Interviewer: An arginine juts from a helix at this site, with the starting antibody's CDR-L3 gathered around it. What are the two partners?

Designer: The target is a four helix bundle protein from a Gemmatimonadaceae bacterium, possibly a single domain of it, and the binder is an antibody Fv. All structures and binding effects here are computed, and only experiments could confirm them.

Interviewer: The target reads: MEIWQRAHAMAMDVHRASGRMRGATHVSLRNQLVRAAMSVPTNIVEGRAQRTEPDFRRFLGYAVASLDEVEYHLIVARDIKAMKDPDFRSLLAQVTLIRKQTHALIKKLKPAATSQKSR

The starting Fv, numbered sequentially along each chain, reads: VH: EVQLLESGPELVRLGASVKVSCKASGYTFSYFEIYWVKQSHGKSLEWIGYIDFYYGDASYNQKFKGKATLTVDKSSSTAFMHLNSLTSEDSAVYYCARFRDGTGGTNSKAYWGQGTSVTVSS VL: DIVMTQAAPSVPVTPGESVSISCRSSKSVESIFGNNLLYWFLQRPGQSPQLLIYRASNRASGVPDRFSGSGSGTAFTLRISKVEAEDVGVYYCMQGLQTPFTFGGGTKLDVK

The two are predicted to dock like this:
């Protein structure tokens, strides 16, 4: 399960980068960033455990929303200089790739079948 | 902040159809869903289904299959619920809601429209 | 479908008292990571529902800390300490583990 492996690795990289966000003024931002980053792989695994493809899609949607939050927190961290540019660029690239792959998986999963009639 | 604005009250005849709109505004994530909920007078809430704005795909509570049809217009950020073949049991307030939950520490948020009263008369 | 039961249809309370509202599910609402996908909403008279508690025990943004949730698996409790007059309304539990999402029947808090 490649998207989970990438999401897990991204969460670990966020953990490492957050250790470089030292200082009392950054504690809240750091905690929110780490929490959002962990939510991505967690929702992917929860979704895979679902009994139906629509419910799997729903949890993948939660993972996408968490990726949006990670990106927002990364931008804030860069802008207030809590995170250095190499860490920011590396993490943003990972977030972007995982988002793209997660959307690709969502597109392959069936929503509820009866209303799929086209057009 | 996200807001959901529903269309106004509807008084409709038995056997007719009605279409309720739900316009989303404010900050939205790249992927989100609009949930539809029915509340008959003095009764609890019933989940009708949801539709996502990204793909336009709907999922229904089996109880409402054939009764309700959910669609979206992405360009206007508006979700629609169409109810057909109305009976007195369809008289209710209908809410649209954006329900999103994250696992693993993301704060959960829910946004509700103001409700659309549908009254079915003979 | 997971059936959500709120045994008490109403609870009278005096401002300043504490109250507990119970909710039971017919099946566990616990996810594989131990998250209980159980939510509490308040619907004040004439208003739309509002989220109070998500994942059984977490307060939503802006909700006073006199509201707290507890429980796991199939049994859940919403506690309101030091009830205020503005807490009047109907409290609903909901499960979000699997579709269709389902609500309890509601518990009206009648603040005297």

I'll label binder residues VH or VL and leave target residues unlabelled, like that arginine, Arg58. What does VH D101E + VL L97I do?

Designer: The predicted effect is negative. Originally VH Asp101 grazes Tyr62, and the VL Leu97 backbone hydrogen-bonds to Arg58. The variant cannot be placed reliably, so contacts offer no explanation. The starting design stays.

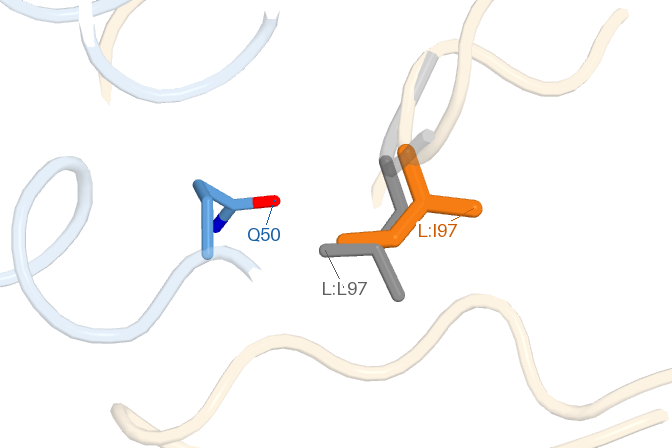
VL L97I near Gln50, with the old side chain gray, the new one orange and the target blue. Here and below, any dashes link polar atoms that lie close in one sampled model; the discussion ignores those that don't recur across predictions.

Interviewer: And VH D101L + VL Q98H?

Designer: This is predicted to boost binding. In CDR-H3, VH Leu101 rests against Tyr62, plausibly suiting an aromatic ring better than aspartate does. VL His98 hydrogen-bonds to Gln50, where glutamine only brushed Asp55 and Arg58. This becomes the best design so far.

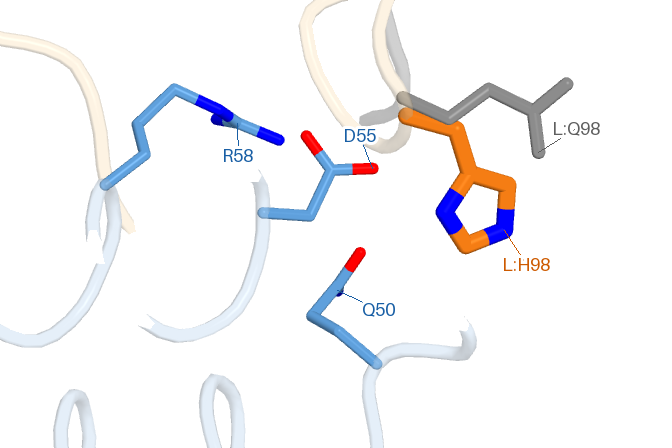
VL Q98H with Gln50, Asp55 and Arg58.

Interviewer: What about VH E33M + VH D57F + VL G96D?

Designer: The predicted effect is positive, and all three carry forward. VH Met33 meets Arg58 and Tyr62, where glutamate had no stable contact. In CDR-H2, VH Phe57 gives up a salt bridge to Arg57 but spreads onto Ile106, Lys107 and Lys110, whose hydrocarbon portions can cushion a ring. VL Asp96 adds a salt bridge to Arg58. Any of these could contribute.

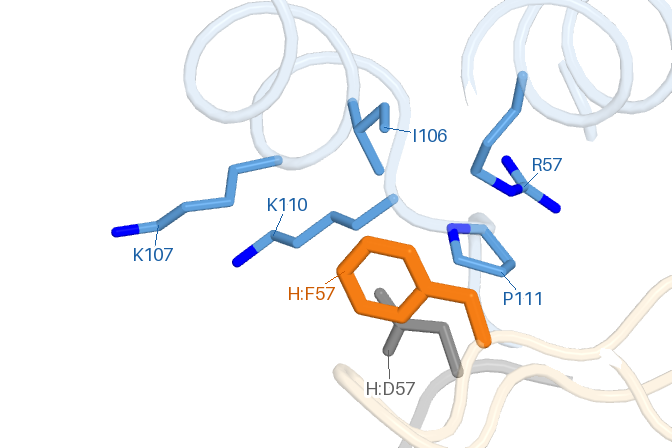
VH D57F with Arg57, Ile106, Lys107, Lys110 and Pro111.

Interviewer: How does VH Y54E + VH Y55R fare?

Designer: It is predicted to diminish binding sharply, and is dropped. Both tyrosines contact His103, and VH Tyr55 also lies along Ile106 and Lys107. No dependable binding arrangement emerges for the variant; replacing rings with charges may spoil that packing.

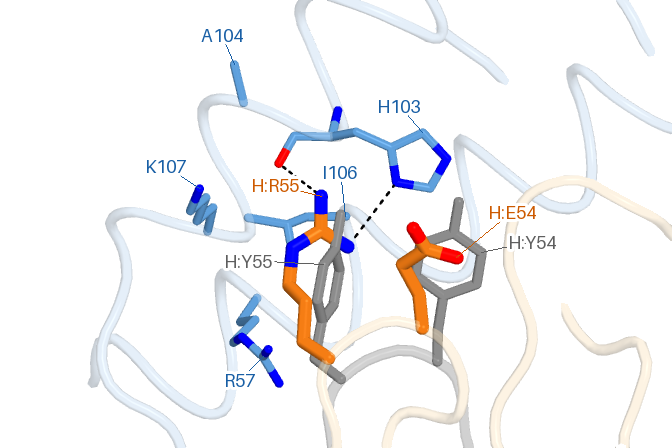
VH Y54E + VH Y55R with Arg57, His103, Ile106 and Lys107.

Interviewer: Take VH R100Y + VH T106Y + VL L37R.

Designer: The predicted effect is positive, giving a new best design so far. VH Tyr100 trades a salt bridge with Glu69 for packing and hydrogen bonds around Tyr62 and Ser66. VH Tyr106 leans on Glu69, giving up threonine's bonds to Ser39 and Ser66. VL Arg37 keeps the Phe59 contact and pairs with Glu46, though it nears the like-charged Arg58. Together, the gains apparently outweigh the costs.

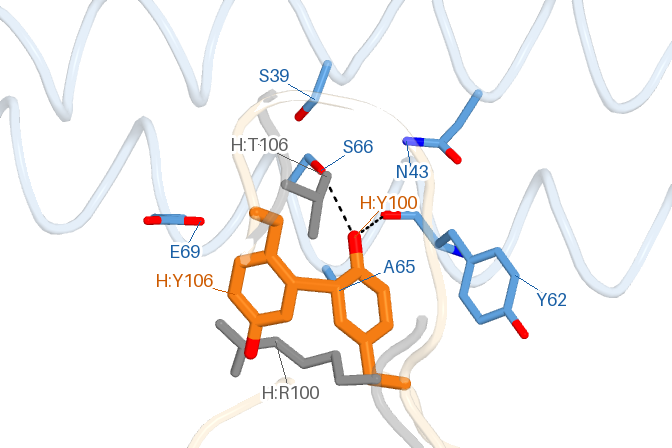
VH R100Y + VH T106Y with Ser39, Tyr62, Ala65, Ser66 and Glu69.

Interviewer: What happens with VH Y54L + VL H98Q?

Designer: Predicted binding is essentially unchanged, so neither swap is adopted. VH Leu54 hardly reaches His103, and VL Gln98 loses the Gln50 hydrogen bond. Unless the swaps offset each other, neither contact seems essential.

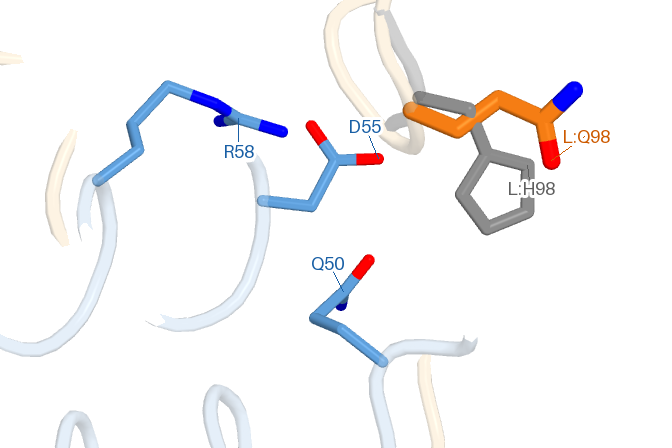
VL H98Q with Gln50, Asp55 and Arg58.

Interviewer: And VH G102I + VH G105Q + VL F101Q?

Designer: This trial is predicted to diminish binding and is set aside. The former glycines gain contacts: VH Ile102 with Tyr62, and VH Gln105 with Ser39, Ser66 and Glu69. But VL Gln101 largely loses phenylalanine's packing against Arg58. That loss, or strain in CDR-H3, could be responsible.

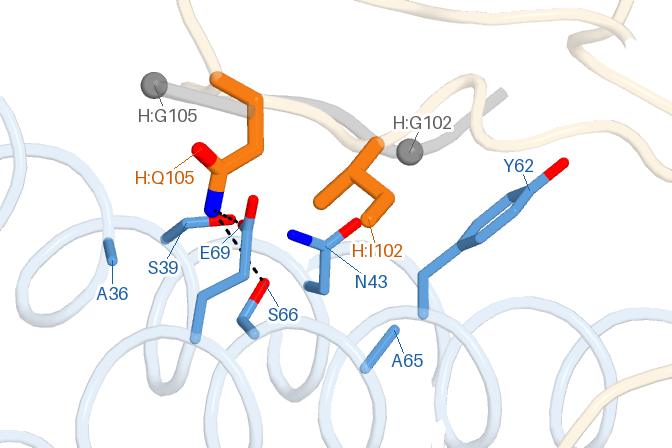
VH G102I + VH G105Q with Ser39, Tyr62, Ser66 and Glu69.

Interviewer: What comes of VH Y50M + VH T103Y?

Designer: The pair is predicted to boost binding and joins the best design so far. VH Met50 exchanges a hydrogen bond to the Pro54 backbone for packing against Pro54 and Arg58. VH Tyr103 retains threonine's bonds to Asn43 and Glu46, covers both residues and adds a backbone bond to Ser66. The fuller fit may compensate for VL Arg37 losing its salt bridge.

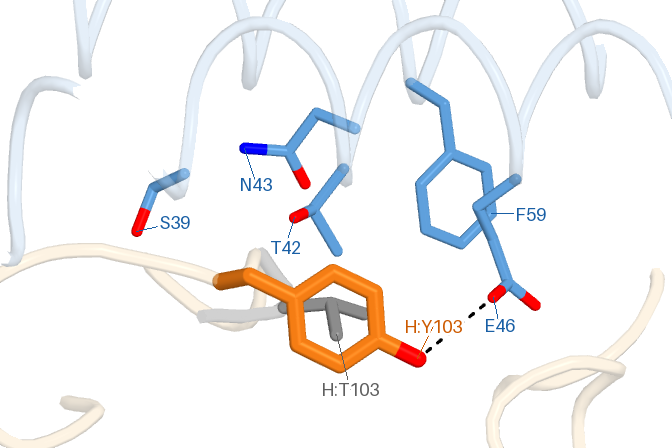
VH T103Y with Ser39, Thr42, Asn43, Glu46 and Phe59.

Interviewer: How about VH Y106R + VL S31T + VL I32L?

Designer: The predicted effect is negative, so none is kept. VH Arg106 scarcely meets Glu69, despite their opposite charges. In CDR-L1, VL Thr31 preserves the Glu46 bond, but VL Leu32 only skims Ala49, whereas isoleucine fits against Val45, Glu46 and Ala49. Lost packing is the likely cost.

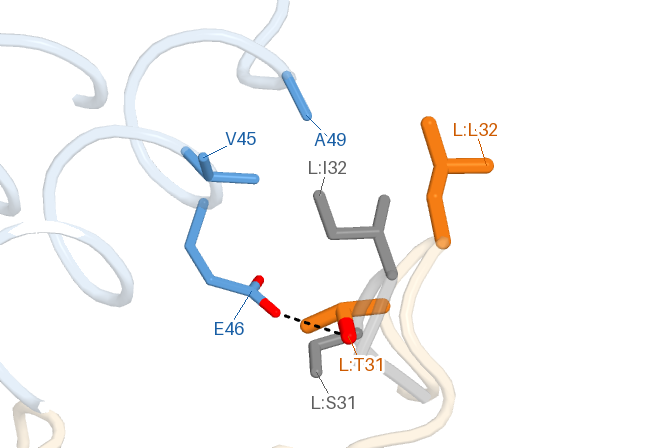
VL S31T + VL I32L with Val45, Glu46 and Ala49.

Interviewer: And VH S59Q + VH G102H?

Designer: They are predicted to diminish binding and are discarded. VH Gln59 touches Pro54, as serine does. VH His102 gains contact with Tyr62, but its neighbour VH Tyr103 loses its Glu46 hydrogen bond and Asn43 packing, suggesting that added bulk disturbs the loop.

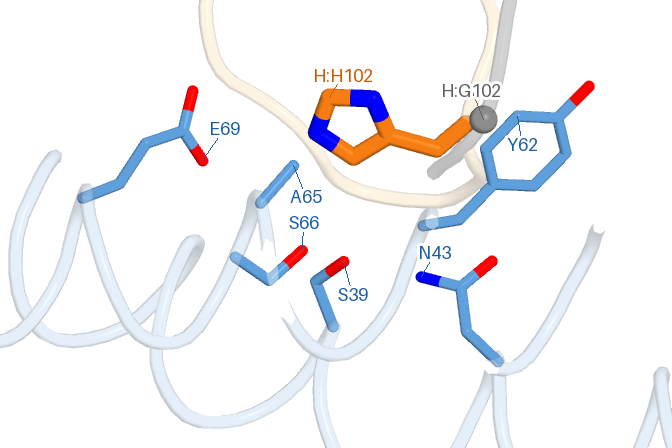
VH G102H with Asn43, Tyr62 and Ser66.

Interviewer: What does VH Y55S + VH G105L give?

Designer: A strongly negative predicted effect, so both are dropped. VH Ser55 is too short to preserve tyrosine's contacts with His103 and Lys107, and only grazes Ile106. VH Leu105 reaches Ala65 but loses glycine's backbone bond to Glu69. Either loss could matter.

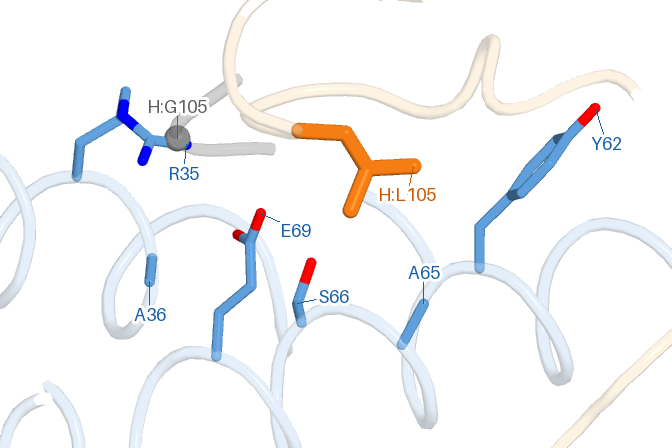
VH G105L with Ala65, Ser66 and Glu69.

Interviewer: Consider VH L101S + VH G102Y + VL D96Q.

Designer: This is predicted to diminish binding greatly and goes no further. The antibody shifts, with VH Tyr102 lying against Asp68 and Glu71. VH Ser101 loses leucine's light touch on Tyr62, and VL Gln96 loses aspartate's hold on Arg58. Crowding and the missing charge may both unsettle the fit.

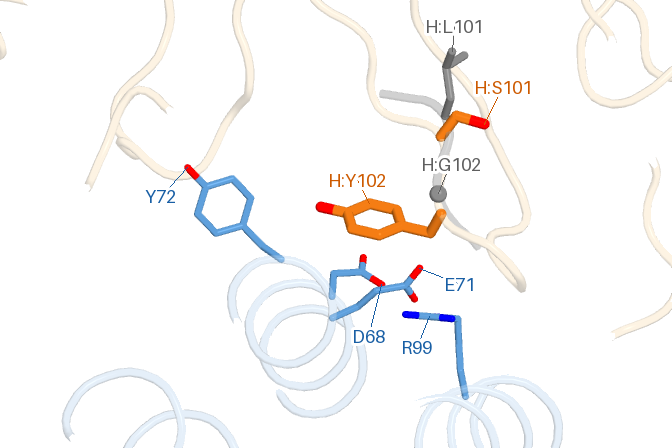
VH L101S + VH G102Y with Asp68, Glu71, Tyr72 and Arg99, the old binder overlaid on the new pose.

Interviewer: And VH Y55M + VH L101M?

Designer: The predicted effect is negative; neither stays. VH Met101 brushes Tyr62 much as leucine does. VH Met55 retains Lys107 but loses His103 and Ile106, so a flexible hydrophobic chain seems an incomplete substitute for tyrosine's ring and hydroxyl.

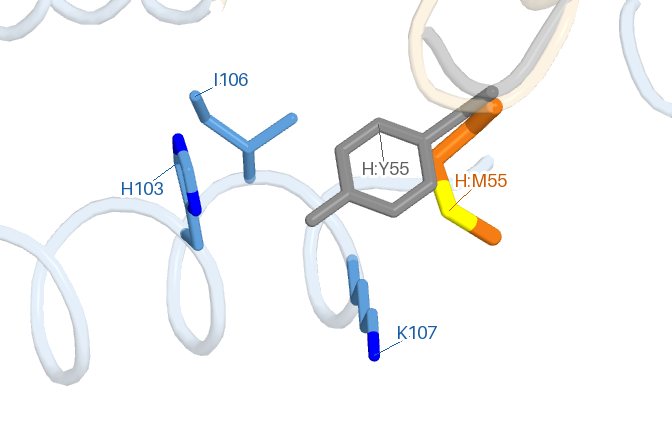
VH Y55M with His103, Ile106 and Lys107.

Interviewer: What about VH M50Y + VH Y103Q?

Designer: This trial is predicted to diminish binding, leaving the best design so far in place. VH Tyr50 regains the Pro54 backbone bond but sacrifices methionine's packing. VH Gln103 still bonds to Asn43 and Glu46, yet loses Ser66, and the VL Asp96 salt bridge disappears. Hydrogen bonds apparently don't make up for the looser fit.

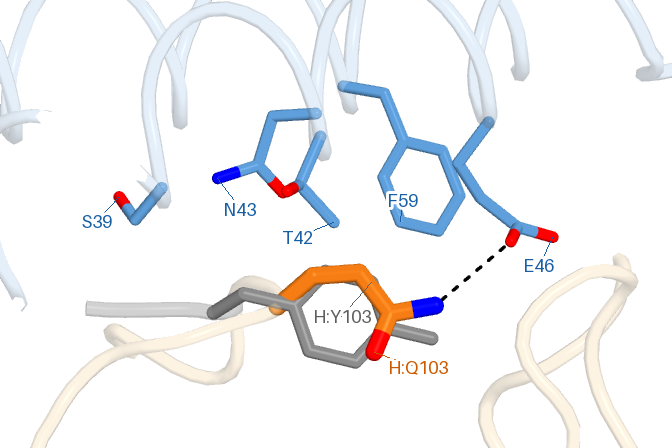
VH Y103Q with Ser39, Thr42, Asn43, Glu46 and Phe59.

Interviewer: How does VL D96L + VL H98Y do?

Designer: Its predicted effect is negative, and it isn't retained. VL Tyr98 bonds to Arg51 instead of Gln50. VL Leu96 keeps the backbone bond to Arg58 but cannot form a salt bridge. That is the likelier cost, since an earlier trial tolerates losing VL His98.

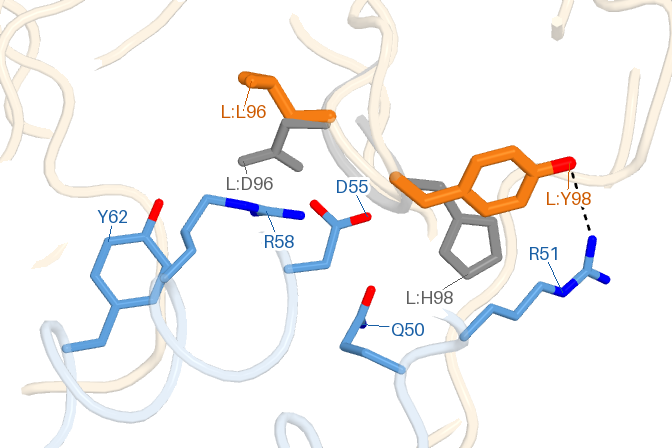
VL D96L + VL H98Y with Gln50, Arg51, Asp55 and Arg58.

Interviewer: And VH Y31R + VH G104R + VL S31T?

Designer: These are predicted to diminish binding substantially and are rejected. In CDR-H1, VH Arg31 keeps Val64 but loses Gly61 and Ile106, while VH Phe29 and VH Ser30 also shed contacts. VH Arg104 forfeits glycine's backbone bond to Ser39. VL Thr31 again holds Glu46, so the long, charged arginines are the stronger suspects.

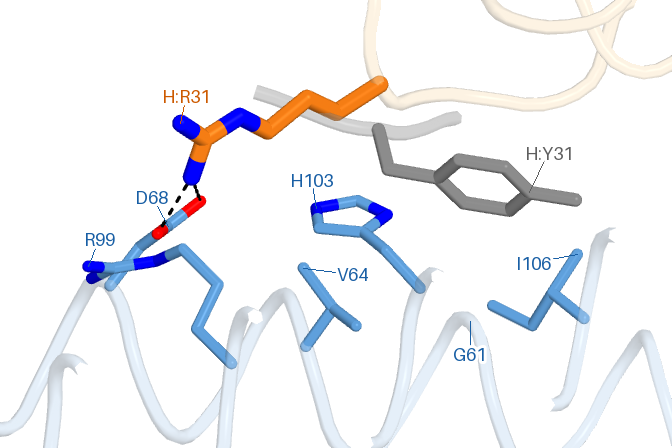
VH Y31R with Gly61, Val64, Asp68 and Ile106.

Interviewer: Which design comes out best overall?

Designer: The one completed by VH Y50M + VH T103Y. It is predicted to bind far better than the start, with a confidently modelled interface.

Its sequence is: VH: EVQLLESGPELVRLGASVKVSCKASGYTFSYFMIYWVKQSHGKSLEWIGMIDFYYGFASYNQKFKGKATLTVDKSSSTAFMHLNSLTSEDSAVYYCARFYLGYGGYNSKAYWGQGTSVTVSS VL: DIVMTQAAPSVPVTPGESVSISCRSSKSVESIFGNNRLYWFLQRPGQSPQLLIYRASNRASGVPDRFSGSGSGTAFTLRISKVEAEDVGVYYCMQDLHTPFTFGGGTKLDVK

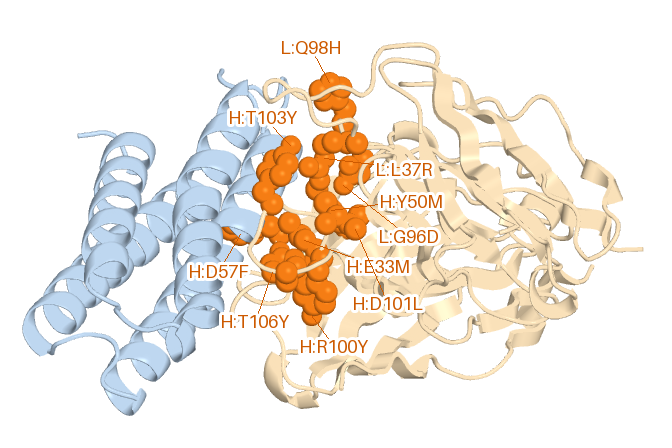
The final complex, target pale blue and binder pale orange, with side chains that differ from the start as orange spheres.

Interviewer: So what does this target want from a binder?

Designer: The predictions favor surrounding Arg58 with an acid, VL Asp96, and nonpolar side chains: VH Met33, VH Met50 and VL Phe101. They favor aromatics along the helices, with VH Tyr31, VH Tyr55 and VH Phe57 around Ile106, VH Tyr103 across Thr42, Asn43 and Glu46, and VH Tyr106 against Glu69. Branched VL Ile32 suits Val45 and Ala49, while small, polar VL Ser31 bonds to Glu46.

Because swaps come in groups, individual credit remains uncertain. Still, the predictions argue against enlarging VH Gly102, VH Gly104 or VH Gly105, removing the charge of VL Asp96, or replacing VH Tyr55. They also discourage trading a well-seated ring for arginine, even beside an acidic target residue.